# Designing a minibinder against an Ascidiaceihabitans Tat pathway signal sequence domain protein

The binder covers a surface built mostly from β-strands, with an exposed strand edge, a stretch of hydrophobic side chains and several charged residues nearby. The target is a Tat pathway signal sequence domain protein from Ascidiaceihabitans, possibly just one domain of it, and the binder has 73 residues. Every structure and binding effect described here is computed rather than measured.

Target sequence: MQPMRHIFCVLTGLAALWGAAGSAGTTKGILMELNAADLVGEACRVTFVVTNQTDTPVDKAIYETVLFSEKGSVLMLTLFDFGALPTGVPRVRQFQVSDTSCSRIGMVLINGANTCTVAGDQNEICGSGLGTSSRIDIELKG

Starting binder: GEYTVEVDFEKFFKVVNGNVYVSVPIYPDEDEQINYIVKLDMTPEEVEALKGKTKTVEVKIDDETGEVKLIIK

Predicted starting complex, target first:
């Protein structure tokens, strides 16, 4: 008849624990958000909001960055210079890509840190633990 | 607007499908940074001559069209 009707209220006593966790409040990396893409003449101006949530100020962060078309082909690969990223302060960084409409860009890939200067030395903090997100239809991965 | 910057061509140019691109960082304001990624009309030989050099680049930007012109000193 209904032999398994009661069983498994298993408990996954999980629900209660997630209601207010805020556990994402203290990430230990650089957070990079693709915030906007705007047509400027025949170019696409891409806007990032970048927050260094580490305890280590970065004097210069330069990332190898790949733009992919909507079909997944590589449109370009170049360096995106995000400059200095002080601890805890969001920075707006813009990149204007000449002769490329925003509708041609399907995804932006952060392919690795080319330069990450901390106190005069190269550091791995720019790539290690990098978090990416996007507010727009263009994906940001890294 | 017009800007003068120094560009390390070893780091900031790439060749993709036979096209040469350079990324030029401009700081219009202390709190504002914009990078212009510009296709260069150069042969591979001309690009090779720039590798390993830091050059002064004059950047002229047409604020209405977004057109960017580079003059490499």
């Amino acid at each position: 008849m209904q032999p398994m009707r009661h069983i498994f209220c298993v408990l996954t006593g999980l629900a209660a624990l997630w209601g207010a966790a805020g556990s994402a409040g203290t990430t230990k990396g650089i957070l990079m958000e693709l915030n906007a893409a705007d047509l400027v003449g025949e170019a696409c101006r891409v806007t990032f909001v970048v927050t260094n949530q580490t305890d280590t100020p970065v004097d210069k962060a330069i990332y190898e960055t790949v733009l992919f078309s909507e079909k997944g082909s590589v449109l370009m690969l170049t360096l995106f210079d995000f400059g200095a990223l002080p601890t805890g302060v969001p920075r707006v960084r813009q990149f204007q890509v000449s002769d490329t409409s925003c509708s041609r860009i399907g995804m932006v890939l952060i392919n690795g840190a080319n330069t990450c200067t901390v106190a005069g030395d190269q550091n791995e903090i720019c790539g290690s633990g990098l978090g990416t997100s996007s507010r727009i239809d263009i994906e940001l991965k890294g | 607007g017009e800007y003068t910057v120094e560009v390390d061509f070893e780091k900031f140019f790439k060749v993709v499908n036979g096209n040469v691109y350079v990324s030029v960082p401009i700081y219009p304001d202390e709190d504002e940074q914009i990078n212009y990624i510009v296709k260069l009309d150069m042969t591979p030989e001309e690009v090779e001559a720039l590798k390993g050099k830091t050059k002064t680049v004059e950047v002229k930007i047409d604020d209405e069209t977004g057109e960017v012109k580079l003059i490499i000193k």

The binder's fourth strand pairs with the target's edge through backbone hydrogen bonds, from binder N35 and I37 to target Q94, Q96 and S98. Its second and third strands lie over target residues M76 to L79. All changes are in the binder, and each design is compared with the working design, the best one so far.

## Q33F

Q33F leaves predicted affinity about the same. The loop glutamine hydrogen-bonds to the backbone of target D81 and Q94 and touches R93. Phenylalanine loses those bonds but rests against target F82 and R93, which may compensate. The starting binder remains the working design.

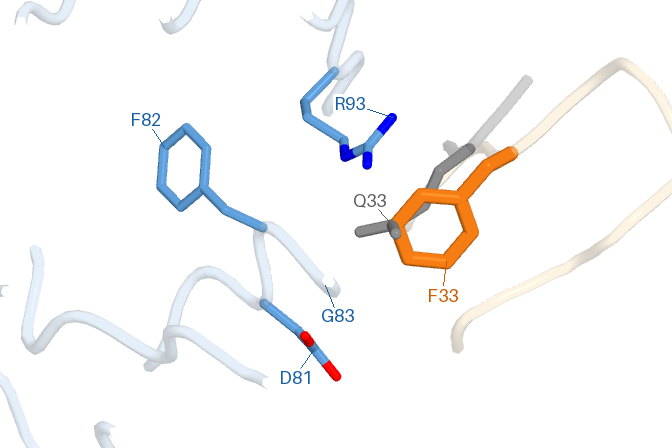
Q33F beside target D81, F82, G83 and R93, with the old side chain in gray, the new one in orange and target residues in blue. Dashes in these pictures mark polar contacts in a single prediction; the discussion ignores those that don't recur across predictions.

## I37N

With I37N, predicted affinity decreases sharply. On the fourth strand, isoleucine sits among target M76, T78, F80, F95 and V97. The asparagine design cannot be placed reliably on the target, plausibly because a polar amide suits this largely hydrophobic patch poorly. I37 stays.

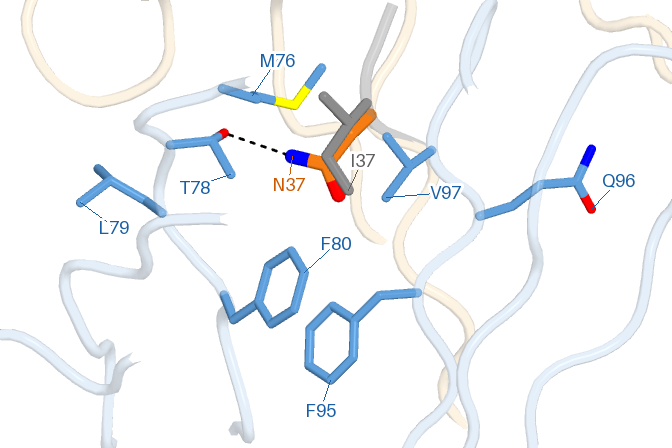
I37N with target M76, T78, L79, F80 and F95 to V97.

## Y21W and I37E

The design carrying Y21W and I37E is predicted to bind more weakly. On the third strand, tryptophan keeps tyrosine's contact with target M76 and adds V97. Glutamate preserves the strand pairing and hydrogen-bonds to target T78, but loses F95. A charge in the hydrophobic patch is a likely cost, though the two effects cannot be separated. Neither change is kept.

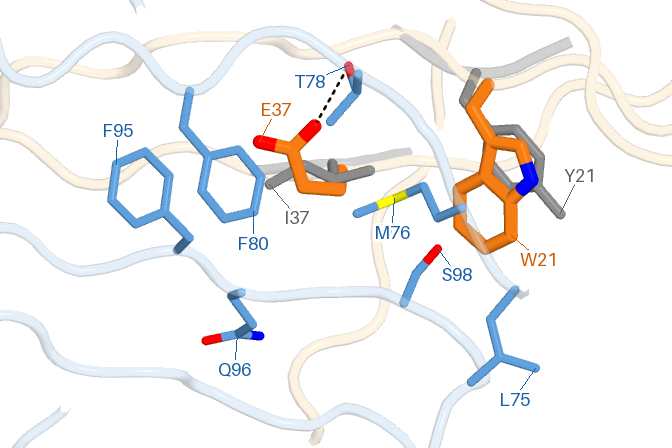
Y21W and I37E near target M76, T78, F80, F95 and their neighbors.

## V16A

V16A has no clear predicted effect. Valine on the second strand touches target M76 and L77, while alanine makes no lasting contact. The valine contacts therefore seem to contribute little, and the working design is unchanged.

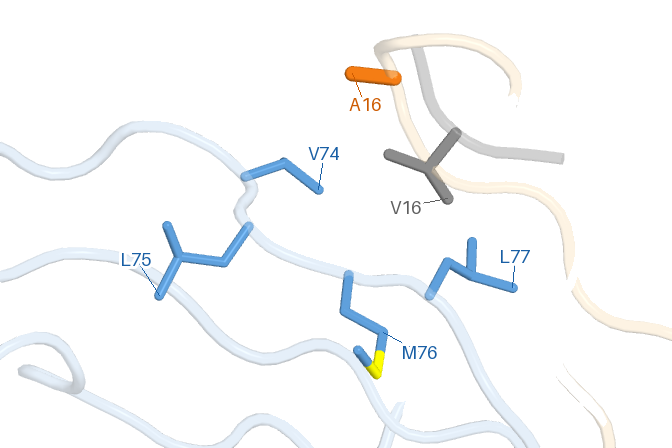
V16A beside target V74, L75, M76 and L77.

## D31S

Predicted binding holds steady with D31S. The loop aspartate has no persistent partner, and serine only grazes target V92 and R93, as expected for a peripheral position. The change is set aside.

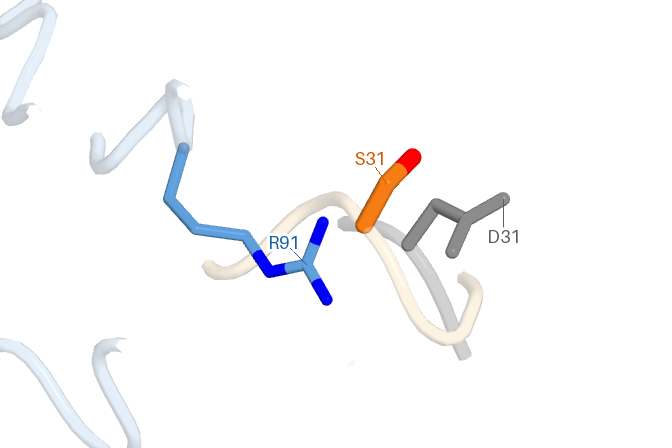
D31S near target R91.

## Y21L

Y21L is predicted to bind about as tightly as the working design. Leucine touches target M76 just as tyrosine does, suggesting that this contact does not need an aromatic ring. Y21 is retained.

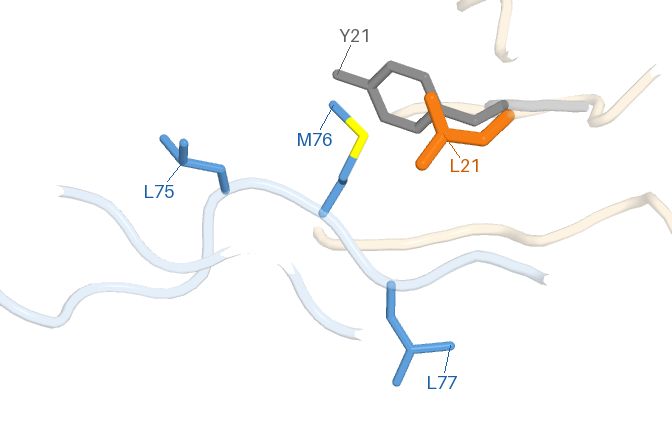
Y21L beside target L75, M76 and L77.

## N35K and T65A

Together, N35K and T65A bring a large predicted loss. Binder N35 lies in the paired strand, touches target F95 and hydrogen-bonds to the backbone of D81. Binder T65, in a loop, only brushes target V40 to E42. The new design has no dependable modelled arrangement. Losing asparagine's short hydrogen-bonding side chain is the likelier cause, but neither change is tested alone. Both are dropped.

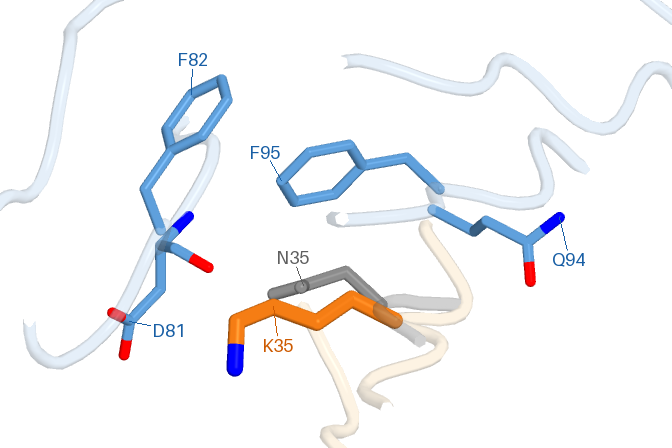
N35K with target D81, F82, Q94 and F95.

## I37M

Predicted affinity decreases with I37M. Methionine keeps the strand pairing and still touches target M76, T78 and V97, but loses F80 and F95. Several binder contacts with target L77 and L79 also disappear. Hydrophobicity alone seems insufficient, and isoleucine's branched, strand-favoring shape probably matters too. I37 stays.

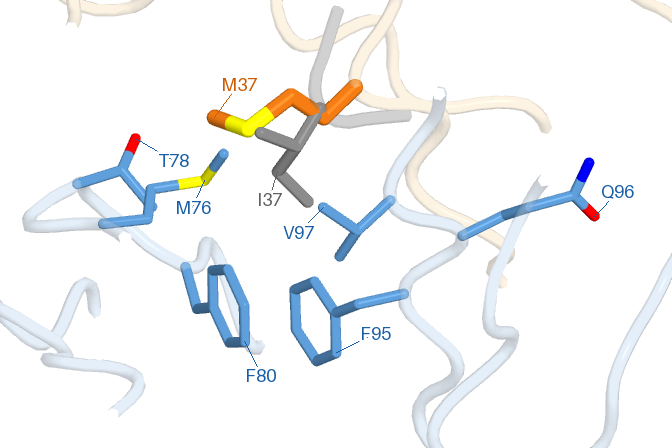
I37M among target M76, T78, F80 and F95 to V97.

## Y36Q

The predicted effect of Y36Q is negative. Tyrosine lies against target Q96 in the middle of the paired strand, and with glutamine the binder's placement becomes uncertain. The ring may shield the pairing or steady the binder's own strand. The change is not kept.

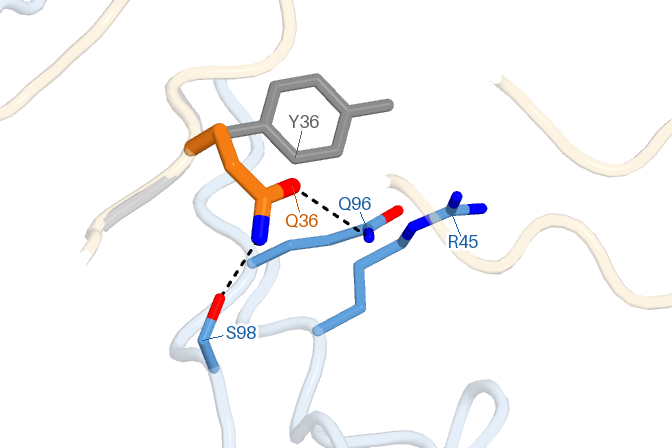
Y36Q near target R45, Q96 and S98.

## V16F and Q33R

With V16F and Q33R, predicted affinity increases. Phenylalanine keeps valine's contacts with target M76 and L77 and extends to V74. Arginine retains the hydrogen bond to the backbone of target D81 and adds a salt bridge to its side chain, although it sits near the like charge of target R93. Either change could supply the benefit, and both enter the working design.

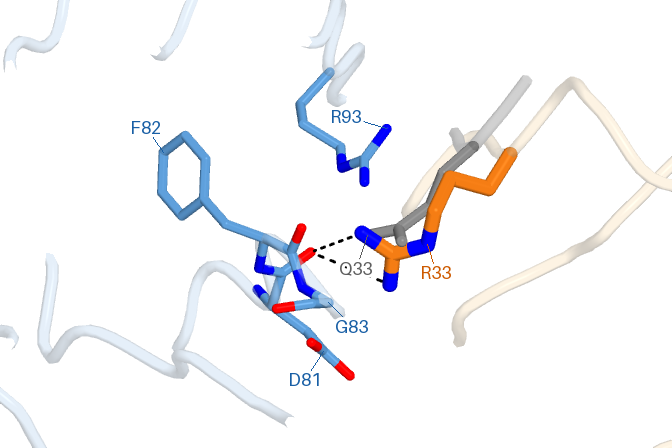
Q33R beside target D81, F82, G83 and R93.

## K11I and M42L

K11I with M42L gives neither a predicted gain nor a loss. The loop lysine only skims target L79 and T115. Isoleucine reaches target I62, but binder F12 loses its own contact there, so one contact may simply replace another. Binder position 42 has no steady target partner with either residue. Neither change is carried forward.

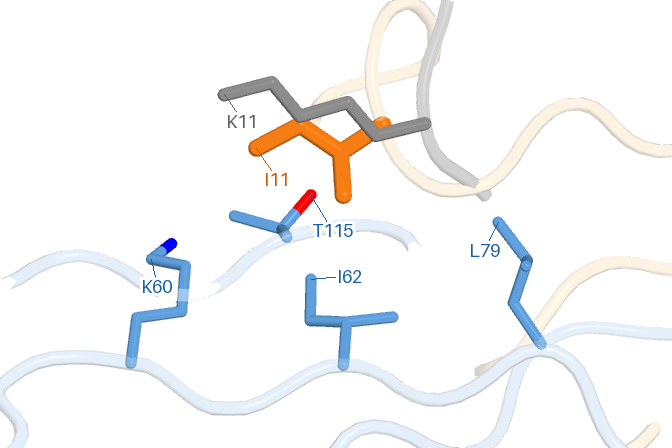
K11I near target K60, I62, L79 and T115.

## K14H and M42L

Combining K14H with M42L produces a predicted loss. On the second strand, lysine stretches across target L77, T78 and L79 and forms a salt bridge with E64. Histidine gains a hydrogen bond to the backbone of L79 but loses L77 and the salt bridge. Since binder L42 again has no steady target contact, the shorter, mostly neutral histidine is the probable cause. Both changes are dropped.

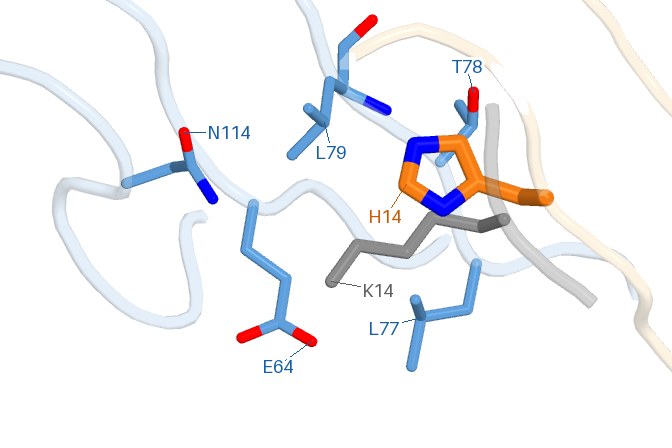
K14H with target E64, L77, T78, L79 and N114.

## K11V and Y36N

The design with K11V and Y36N is predicted to bind much more weakly. Valine, like the lysine it replaces, makes only glancing contacts around target L79. Asparagine scarcely reaches target Q96, where tyrosine fits closely. This echoes Y36Q and points to the missing ring, although valine may contribute. The working design stands.

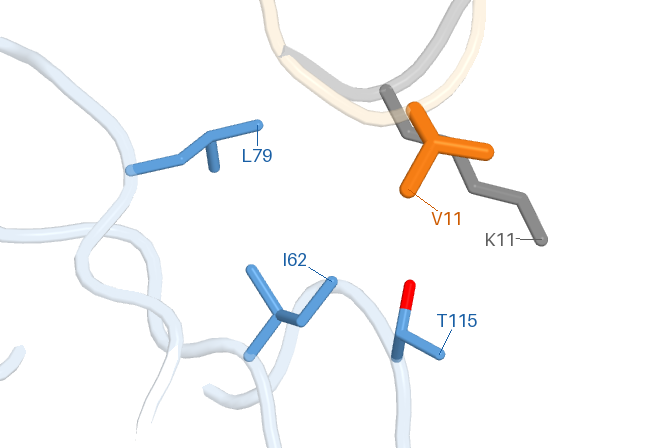
K11V near target I62, L79 and T115.

## P25V

P25V brings a large predicted gain. Proline on the third strand hardly meets target D81, whereas valine sits against it, and binder N35 recovers a hydrogen bond to the D81 backbone. Other contacts are lost, so these additions do not fully explain the size of the effect. Valine favors β-strands and restores a backbone NH, which may steady the binder's sheet. V25 joins the working design.

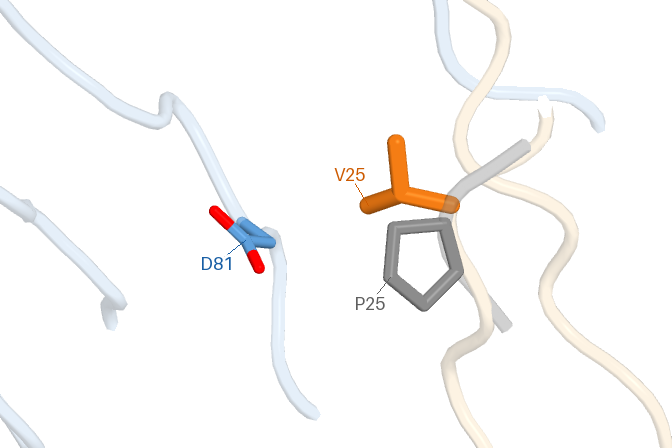
P25V beside target D81.

## R33Q

Reverting with R33Q decreases predicted affinity steeply. Glutamine still hydrogen-bonds to the backbone of target D81 and touches R93, but the salt bridge is gone, and added contacts from binder I34 and N35 do not make up for it. This isolates arginine's value in the working design, most likely its charge pairing with D81. R33 stays.

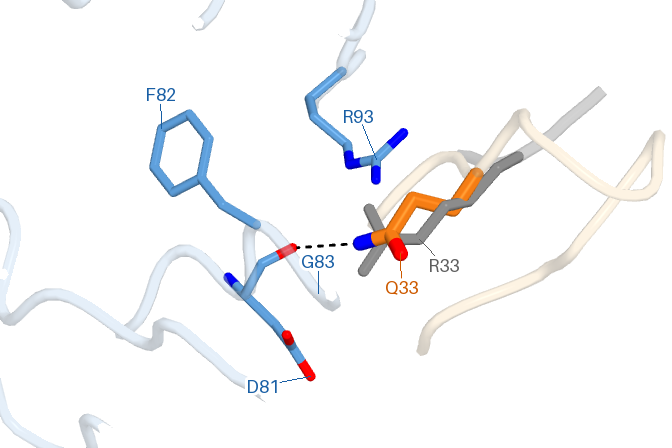
R33Q beside target D81, F82, G83 and R93.

## K11I and K14H

Paired, K11I and K14H have a negative predicted effect. Isoleucine, like lysine, only brushes target L79 and N114. Histidine touches just target T78, giving up L77, L79 and the E64 salt bridge. Because K11I with M42L is neutral and both histidine designs fare worse, K14H is the likely cause. Neither change is kept.

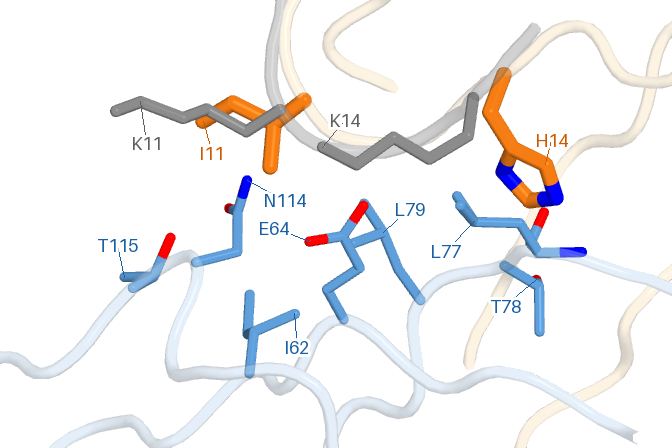
K11I and K14H with target I62, E64, L77 to L79, N114 and T115.

## The final design

The best design carries V16F, P25V and Q33R. It is predicted to bind much more tightly than the starting binder, with a confidently modelled interface.

Final binder: GEYTVEVDFEKFFKVFNGNVYVSVVIYPDEDERINYIVKLDMTPEEVEALKGKTKTVEVKIDDETGEVKLIIK

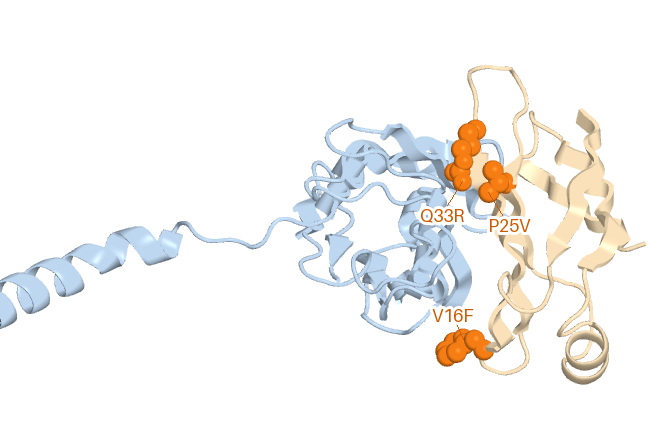
The final complex, with the target in pale blue, the binder in pale orange and side chains that differ from the start as orange spheres.

## What this target wants

The predictions favor a binder strand paired with target Q94, Q96 and S98. Along it, they favor isoleucine at binder position 37 against target T78, F80 and V97, and tyrosine at 36 over target Q96. Asparagine at 35 appears useful for reaching the backbone of target D81, on less direct evidence.

They also favor two salt bridges, binder R33 to target D81 and binder K14 to target E64, and valine over proline at binder position 25. Binder positions 16 and 21 accept different hydrophobic side chains near target M76, and the separate value of F16 is unknown. Binder positions 11, 31 and 42 seem tolerant of some substitution.

The predictions argue against polar, charged or flexible replacements for binder I37, amide side chains in place of Y36, and changes that remove either salt bridge.